# Designing a minibinder for an anti-sigma factor antagonist

The target is an anti-sigma factor antagonist from Alphaproteobacteria.

Target sequence: MGIQAVQHAVSERQGVTIVALQGDIDLECSIEARRLLLGAVEGSDRIVVDLSGVTLLDSSGVASLLEAFQAARRDGKPFVLAAVGDQAYRVLRLARLDSVFDMAGTVEAGIRQARQA

Starting binder sequence: SRKEFFKRIKKILKDFGAELAEENGYDAEKFRKALNGEIPVEEIEGLSEEFKEVFEAFKAMLEELDREEENQ

Predicted starting complex, target first:
Amino acid sequence: MGIQAVQHAVSERQGVTIVALQGDIDLECSIEARRLLLGAVEGSDRIVVDLSGVTLLDSSGVASLLEAFQAARRDGKPFVLAAVGDQAYRVLRLARLDSVFDMAGTVEAGIRQARQA
Amino acid sequence: SRKEFFKRIKKILKDFGAELAEENGYDAEKFRKALNGEIPVEEIEGLSEEFKEVFEAFKAMLEELDREEENQ
Repeated sequence: MGIQAVQHAVSERQGVTIVALQGDIDLECSIEARRLLLGAVEGSDRIVVDLSGVTLLDSSGVASLLEAFQAARRDGKPFVLAAVGDQAYRVLRLARLDSVFDMAGTVEAGIRQARQA
Repeated sequence: SRKEFFKRIKKILKDFGAELAEENGYDAEKFRKALNGEIPVEEIEGLSEEFKEVFEAFKAMLEELDREEENQ
């Protein structure tokens, strides 16, 4: 029925904003996740989304990530998905979004990648 | 609202799917129409087996969202 809060942490390292999401990014959480991601893109020069804690990514979560990616791309801001787990990766790969998103195996690698872009 | 959220995220998927199709040399308008169920996917000229899988992935995501929207 209502919007549920998404478990998250936002931090900054070396000029890169890191948005860490945890748990299932499903419909009930996706409204807040979308707002967090868009807000981070608007307020930051470089963005890494830490997906290491995400156990399930459904269609609403994919759409939210895509919207944030598009916003970052329009403003020329690096946007990197870091530490994508097996389930989330399979969902992205089926739609070939693994070749659309900039992806890194770890948050640290994602930070280096976002800083170099 | 919940209804506006579904409308927006479905639009995001359709728009991006069409953009991805165009970047890969396919007719974006036909790709979008096929995702909407207005034409069969076979009407898209030259669609590779690989890119048909991409179409099916986007279609599946849209169908999942339709089912979730109706389960209110």

Every structure here is a prediction, and every verdict on binding is computed from those structures rather than measured.

## Helix contacts with the target's Val100, Ser59 and Arg34

Binder Leu20, in helix 1, only grazes the target's Ala95 and Val100. What does L20R do?

Result: The mutant is predicted to bind much better and becomes the best design so far. Arg20 packs against Val100, while binder Arg8 stops packing on target Arg34. The longer side chain may reach the target more easily, though these small changes hardly explain so large a gain.

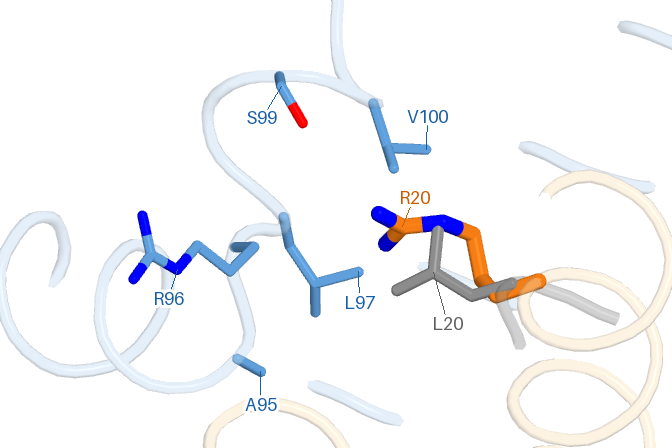
L20R near target Ala95, Arg96 and Val100, with the old side chain gray, the new one orange and target residues blue. Only one of the repeated predictions is pictured each time, with dashes for its possible hydrogen bonds; the discussion ignores those that don't recur across predictions.

Binder Glu64, in helix 3, hydrogen-bonds to target Ser59 but lies near the like-charged Asp58. How does reversing its charge with E64R fare?

Result: The calculation strongly disfavors it, so Glu64 stays. Arg64 hardly reaches Ser59, suggesting that the hydrogen bond matters more than relieving the repulsion.

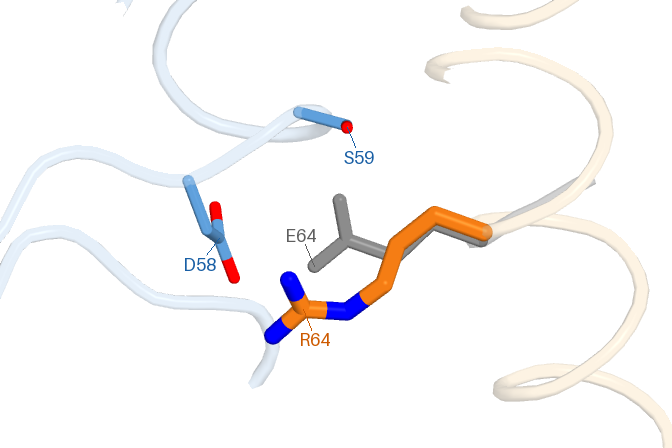
E64R beside target Asp58 and Ser59.

Binder Arg8, in helix 1, forms a salt bridge with target Glu67 and sits close to the positive Arg34. What happens with R8H?

Result: This mutant scores above the best design so far and replaces it. His8 packs against and hydrogen-bonds to both residues, and binder Arg20 gains a hydrogen bond to the backbone of target Ala95. A mostly neutral ring that can donate and accept hydrogen bonds probably suits a spot between opposite charges.

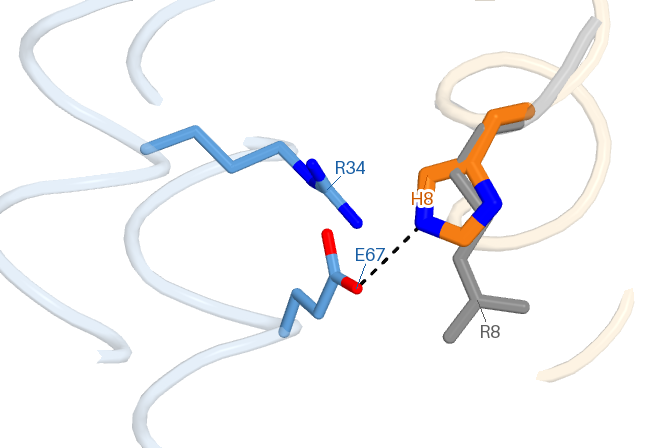
R8H with target Arg34 and Glu67.

Binder Met61, in helix 3, rests against target Ser59 and Val62, and its backbone hydrogen-bonds to Ser59. How does M61L compare?

Result: It is predicted to bind much worse, and Met61 is kept. Leu61 holds on to Ser59 but loses Val62. The shorter, branched leucine probably cannot follow the path of the flexible methionine.

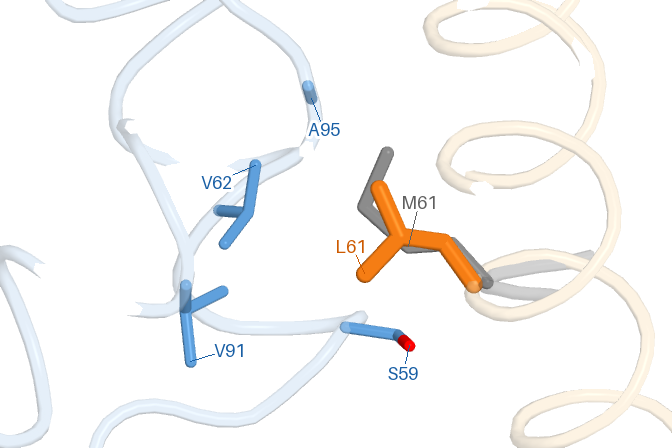
M61L among target Ser59, Val62, Val91 and Ala95.

## The helix faces and the target's Arg96 loop

In the binder, Ile12 touches target Glu67, Phe16 lies against Leu66, Gln70, Leu97 and Val100, Glu23 brushes Arg73, and Met61 meets Ser59 and Val62. What comes of combining I12V, F16L, E23Q and M61F?

Result: The set is predicted to be very damaging and is dropped. No reliable binding arrangement emerges. Shrinking Phe16 or stiffening position 61 could spoil the fit, but no single mutation can be blamed.

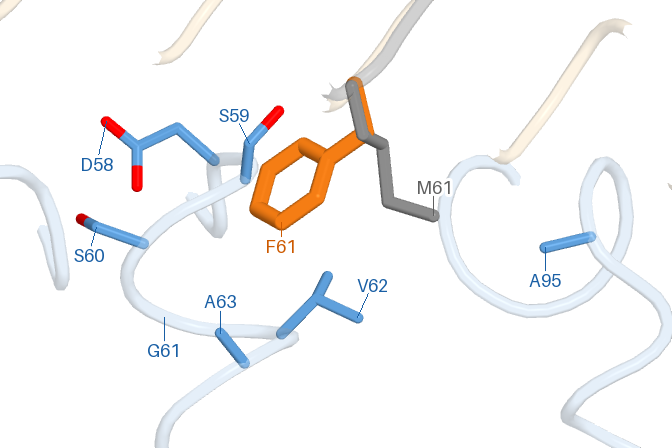
M61F overlaid on the earlier design's pose, near target Ser59, Val62 and Ala95.

Binder Glu50, in helix 3, makes a salt bridge with target Arg96. What is the effect of E50P?

Result: The mutant scores far below the best design so far, so Glu50 remains. Pro50 has little contact with Arg96, and binder Glu53 loses its own bridge to that residue. Besides removing a charge, proline lacks a backbone NH and may distort this part of the helix.

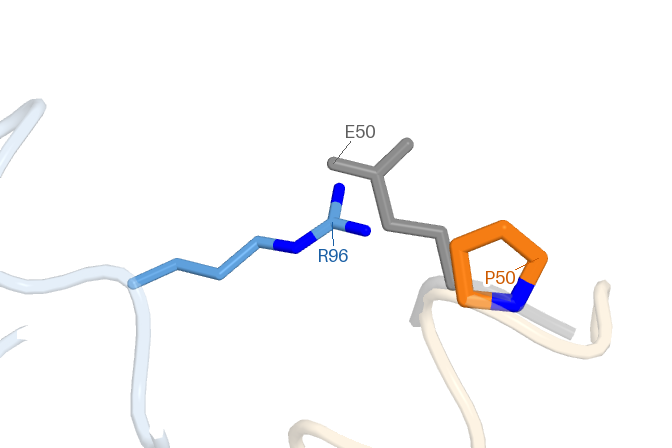
E50P beside target Arg96.

Binder Phe5 covers target Leu27, Ser30, Ile31 and Arg34, and binder Ile9 contacts Ser60 and Ala63. The binder's Ile12 meets Glu67, and its Ala57 meets Leu94 and Ala95. How do F5A, I9H, I12V and A57G fare together?

Result: The calculation favors this mutant, and all four mutations are carried forward. Ala5 touches only Ile31, His9 adds a hydrogen bond to Ser30, Val12 reaches Ala63 as well as Glu67, and Gly57 makes only light contact. Binder Arg2 now engages target Leu27 and Glu28, and binder Glu19 hydrogen-bonds to Gln70. Smaller side chains may let the helices settle differently, but this mutant alone cannot assign the credit.

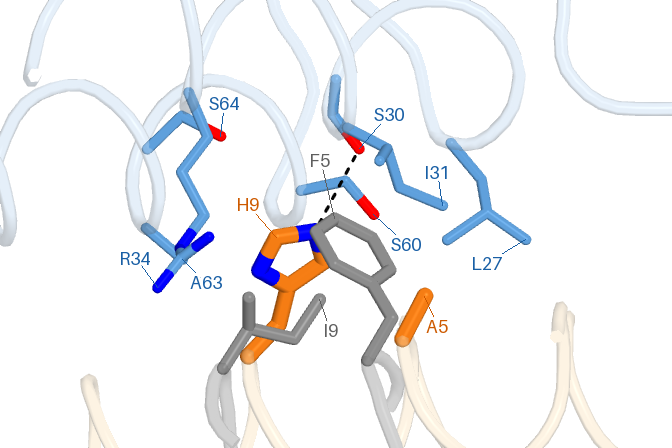
I9H and F5A near target Leu27, Ser30, Ile31 and Ser60.

## Positions in and around the binding face

Binder His9 hydrogen-bonds to target Ser30 and lies against Ser60 and Ala63. What if H9I restores the isoleucine?

Result: Predicted binding is worse, so His9 stays. Ile9 keeps the packing but cannot make the hydrogen bond, and binder Leu65 loses touch with Ser60. This isolates a contribution from histidine, probably because a polar group suits the nearby serines.

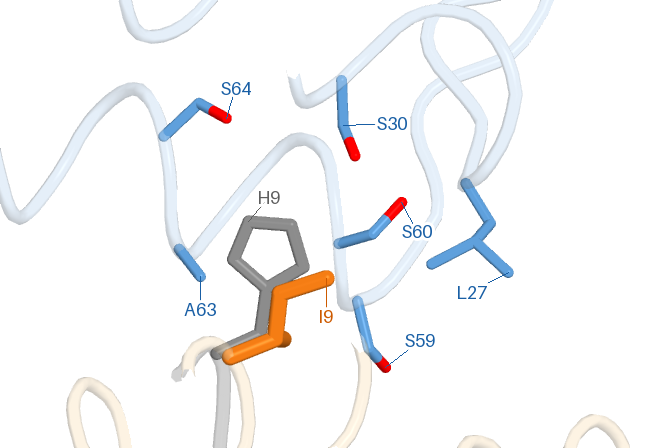
H9I among target Ser30, Ser60 and Ala63.

Binder Lys52, in helix 3, has no lasting contact with the target. What does K52R change?

Result: It is predicted to be tolerated, with no clear gain, and is not adopted. Arg52 also stays clear of the target and keeps the same charge, which likely explains the similar outcome.

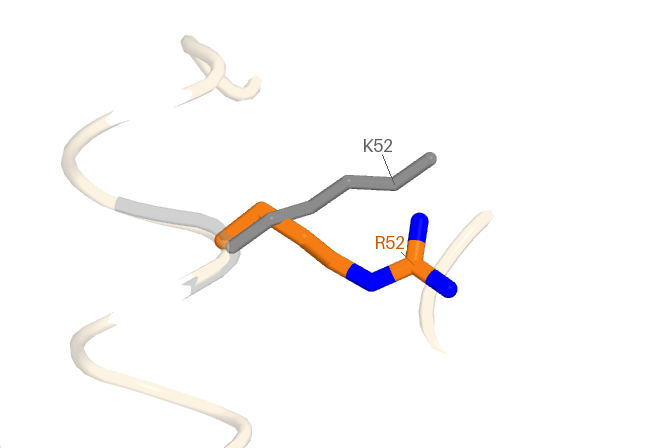
K52R, with no target residue close enough to draw.

Binder Gly57, in helix 3, sits lightly against target Leu94 and Ala95. How does G57P perform?

Result: The mutant is strongly disfavored by the calculation and set aside. Pro57 packs on both residues, but binder Phe16 trades target Phe69 for Leu97, and binder Arg20 loses its hydrogen bond to Ser99. The ring may shift the binder or kink its helix.

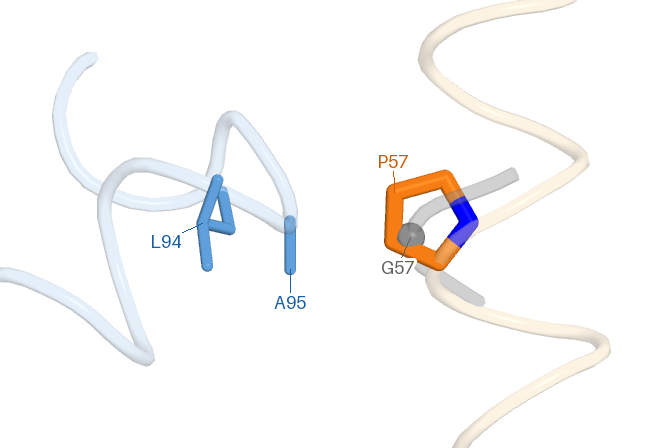
G57P beside target Leu94 and Ala95.

Binder Arg20 now hydrogen-bonds to target Ser99 and the backbone of Ala95 and Arg96, while packing on Val100. What follows from going back with R20L?

Result: The two designs score about level, and Arg20 is retained. Leu20 loses the hydrogen bonds but packs on Val100, which the original leucine only grazed. That packing may be what counts, so arginine's earlier advantage seems to depend on the rest of the design.

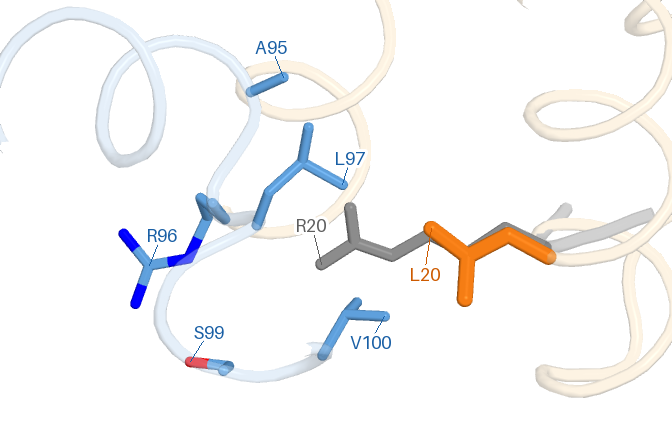
R20L near target Ala95, Arg96, Ser99 and Val100.

Binder His9 has a hydrogen bond to target Ser30 and contacts with Ser60 and Ala63. How does H9D compare?

Result: Predicted binding is essentially unchanged, and His9 is kept. Asp9 preserves the packing and hydrogen-bonds to Ser60 instead. Taken with the isoleucine mutant, this suggests that a bond to either serine will serve.

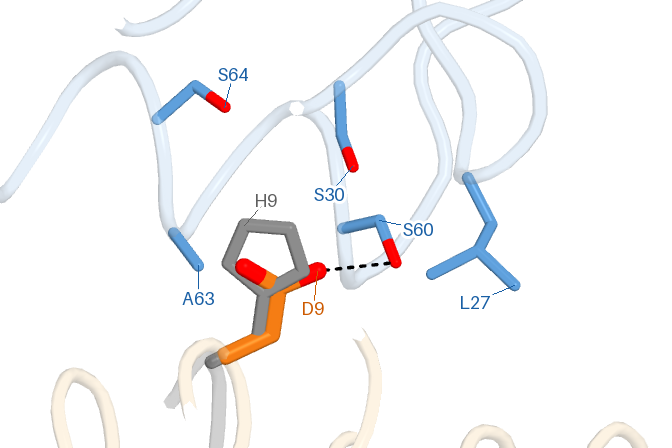
H9D among target Ser30, Ser60 and Ala63.

Binder Glu23, in helix 1, now forms a salt bridge with target Arg73. What does E23A do?

Result: The calculation neither favors nor disfavors it, so Glu23 stays. Ala23 makes no steady contact with the target. The bridge probably adds little, as is common for charge pairs exposed to water.

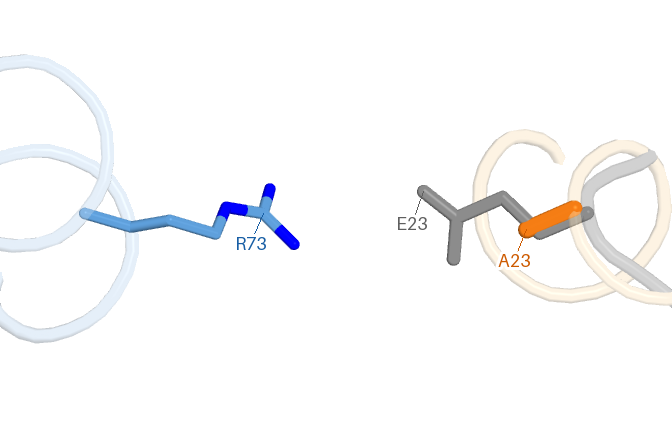
E23A beside target Arg73.

Binder Gly57 has only glancing contact with target Leu94 and Ala95. What happens when G57W puts a large ring there?

Result: The mutant is predicted to bind far worse and is discarded. Trp57 contacts target Val62, Leu94, Ala95 and Leu97, yet binder Phe16 leaves Phe69 and binder Arg20 loses its bonds to the target backbone. As with proline, added bulk seems to displace the binder, so more contact need not mean a better fit.

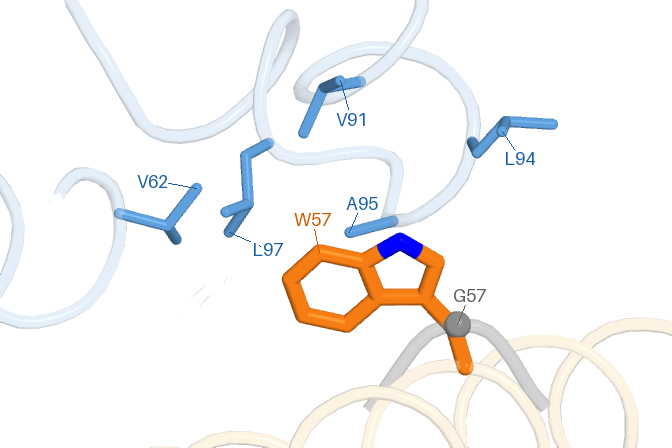
G57W among target Val62, Leu94, Ala95 and Leu97.

## Combinations across helices 1 and 3

Binder Ala5 touches target Ile31, and binder Arg20 engages Ala95, Arg96, Ser99 and Val100. The binder's Glu50 now only brushes Arg96, and its Gly57 skims Leu94 and Ala95. How do A5F, R20N, E50I and G57Y fare as a set?

Result: They score far below the best design so far and are not kept. The prediction finds no dependable placement on the target. A bulky Tyr57 is a plausible cause, given the tryptophan mutant, but its effect is not isolated.

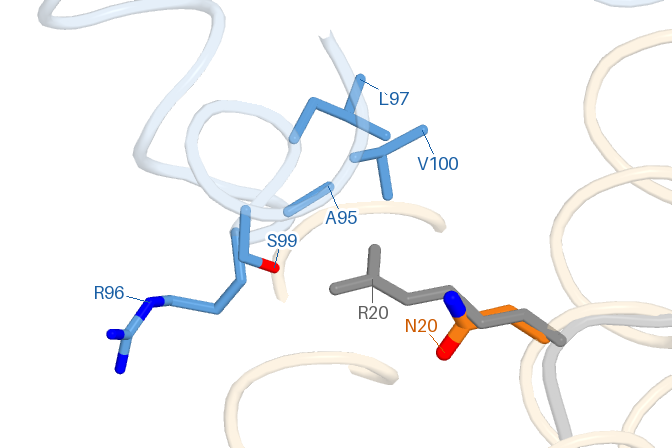
R20N overlaid on the earlier design's pose, near target Ala95, Arg96, Ser99 and Val100.

In the binder, Val12 contacts target Ala63 and Glu67, Leu13 contacts Ala63, Glu50 grazes Arg96, and Leu65 lies on Ser59 and Ser60. What do V12R, L13Y, E50S and L65F do together?

Result: The combination is predicted to be severely damaging, leaving the best design so far in place. The model cannot dock it with confidence. Larger side chains at binder positions 12, 13 and 65 may crowd the target helix, though their effects cannot be separated.

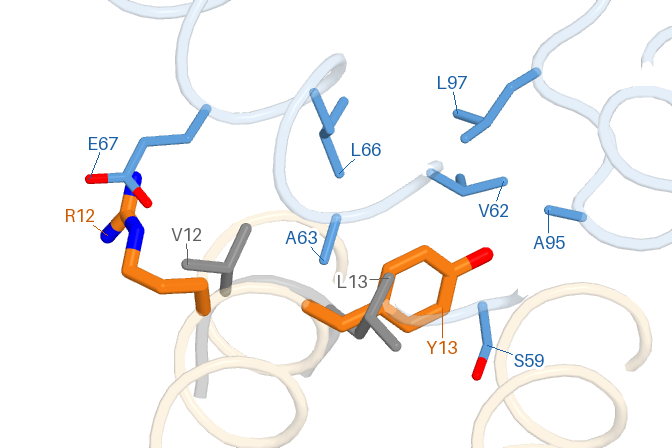
L13Y and V12R near target Val62, Ala63, Leu66 and Glu67.

Binder Arg2 packs on target Leu27 and pairs with Glu28, and binder Leu13 meets Ala63. The binder's Arg20 contacts Ala95, Arg96, Ser99 and Val100, and its Phe58 rests on Ala95. What is the outcome of R2S, L13F, R20N and F58Y?

Result: The calculation weighs heavily against this mutant, and it is dropped. Ser2 touches target Met1 instead, Phe13 spreads over Val62, Ala63 and Leu66, and neither Asn20 nor Tyr58 holds a steady contact. Binder Met61 and Glu64 each lose a hydrogen bond to Ser59. The losses together probably outweigh the added packing.

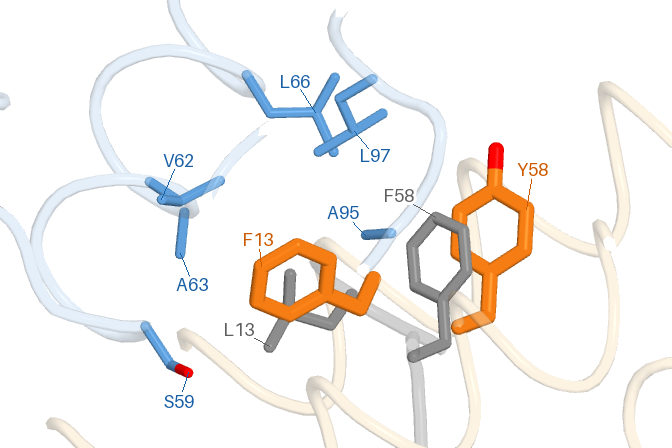
L13F and F58Y near target Val62, Ala63, Leu66 and Ala95.

## What this target wants from a binder

The best design overall carries F5A, R8H, I9H, I12V, L20R and A57G. It is predicted to bind far better than the starting design, with a confidently modelled interface.

Final binder sequence: SRKEAFKHHKKVLKDFGAERAEENGYDAEKFRKALNGEIPVEEIEGLSEEFKEVFEGFKAMLEELDREEENQ

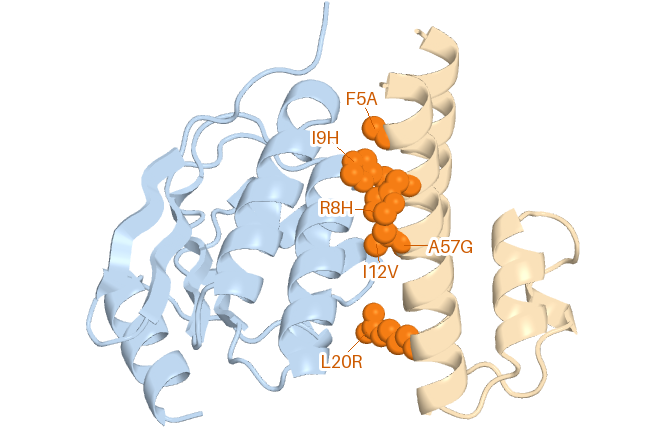
The final complex, with the target pale blue, the binder pale orange and side chains that differ from the start as orange spheres.

On binder helix 1, the predictions favor histidine at position 8, between target Arg34 and Glu67, and a hydrogen-bonding side chain at 9, such as histidine or aspartate, near target Ser30 and Ser60. Position 20 appears to need a side chain that reaches target Val100, which arginine and leucine both do in the final setting. Binder Phe16 lies on a largely hydrophobic patch, although it was never changed alone, and the small Ala5 and Val12 are supported only as part of a group.

On binder helix 3, the predictions favor flexible Met61 against target Val62, Glu64 hydrogen-bonded to target Ser59, and a very small residue at 57. Binder positions 23 and 52 look permissive. The calculations argue against proline at 50 or 57, tryptophan at 57, leucine at 61, arginine at 64, and adding several bulky side chains to the binding face at once.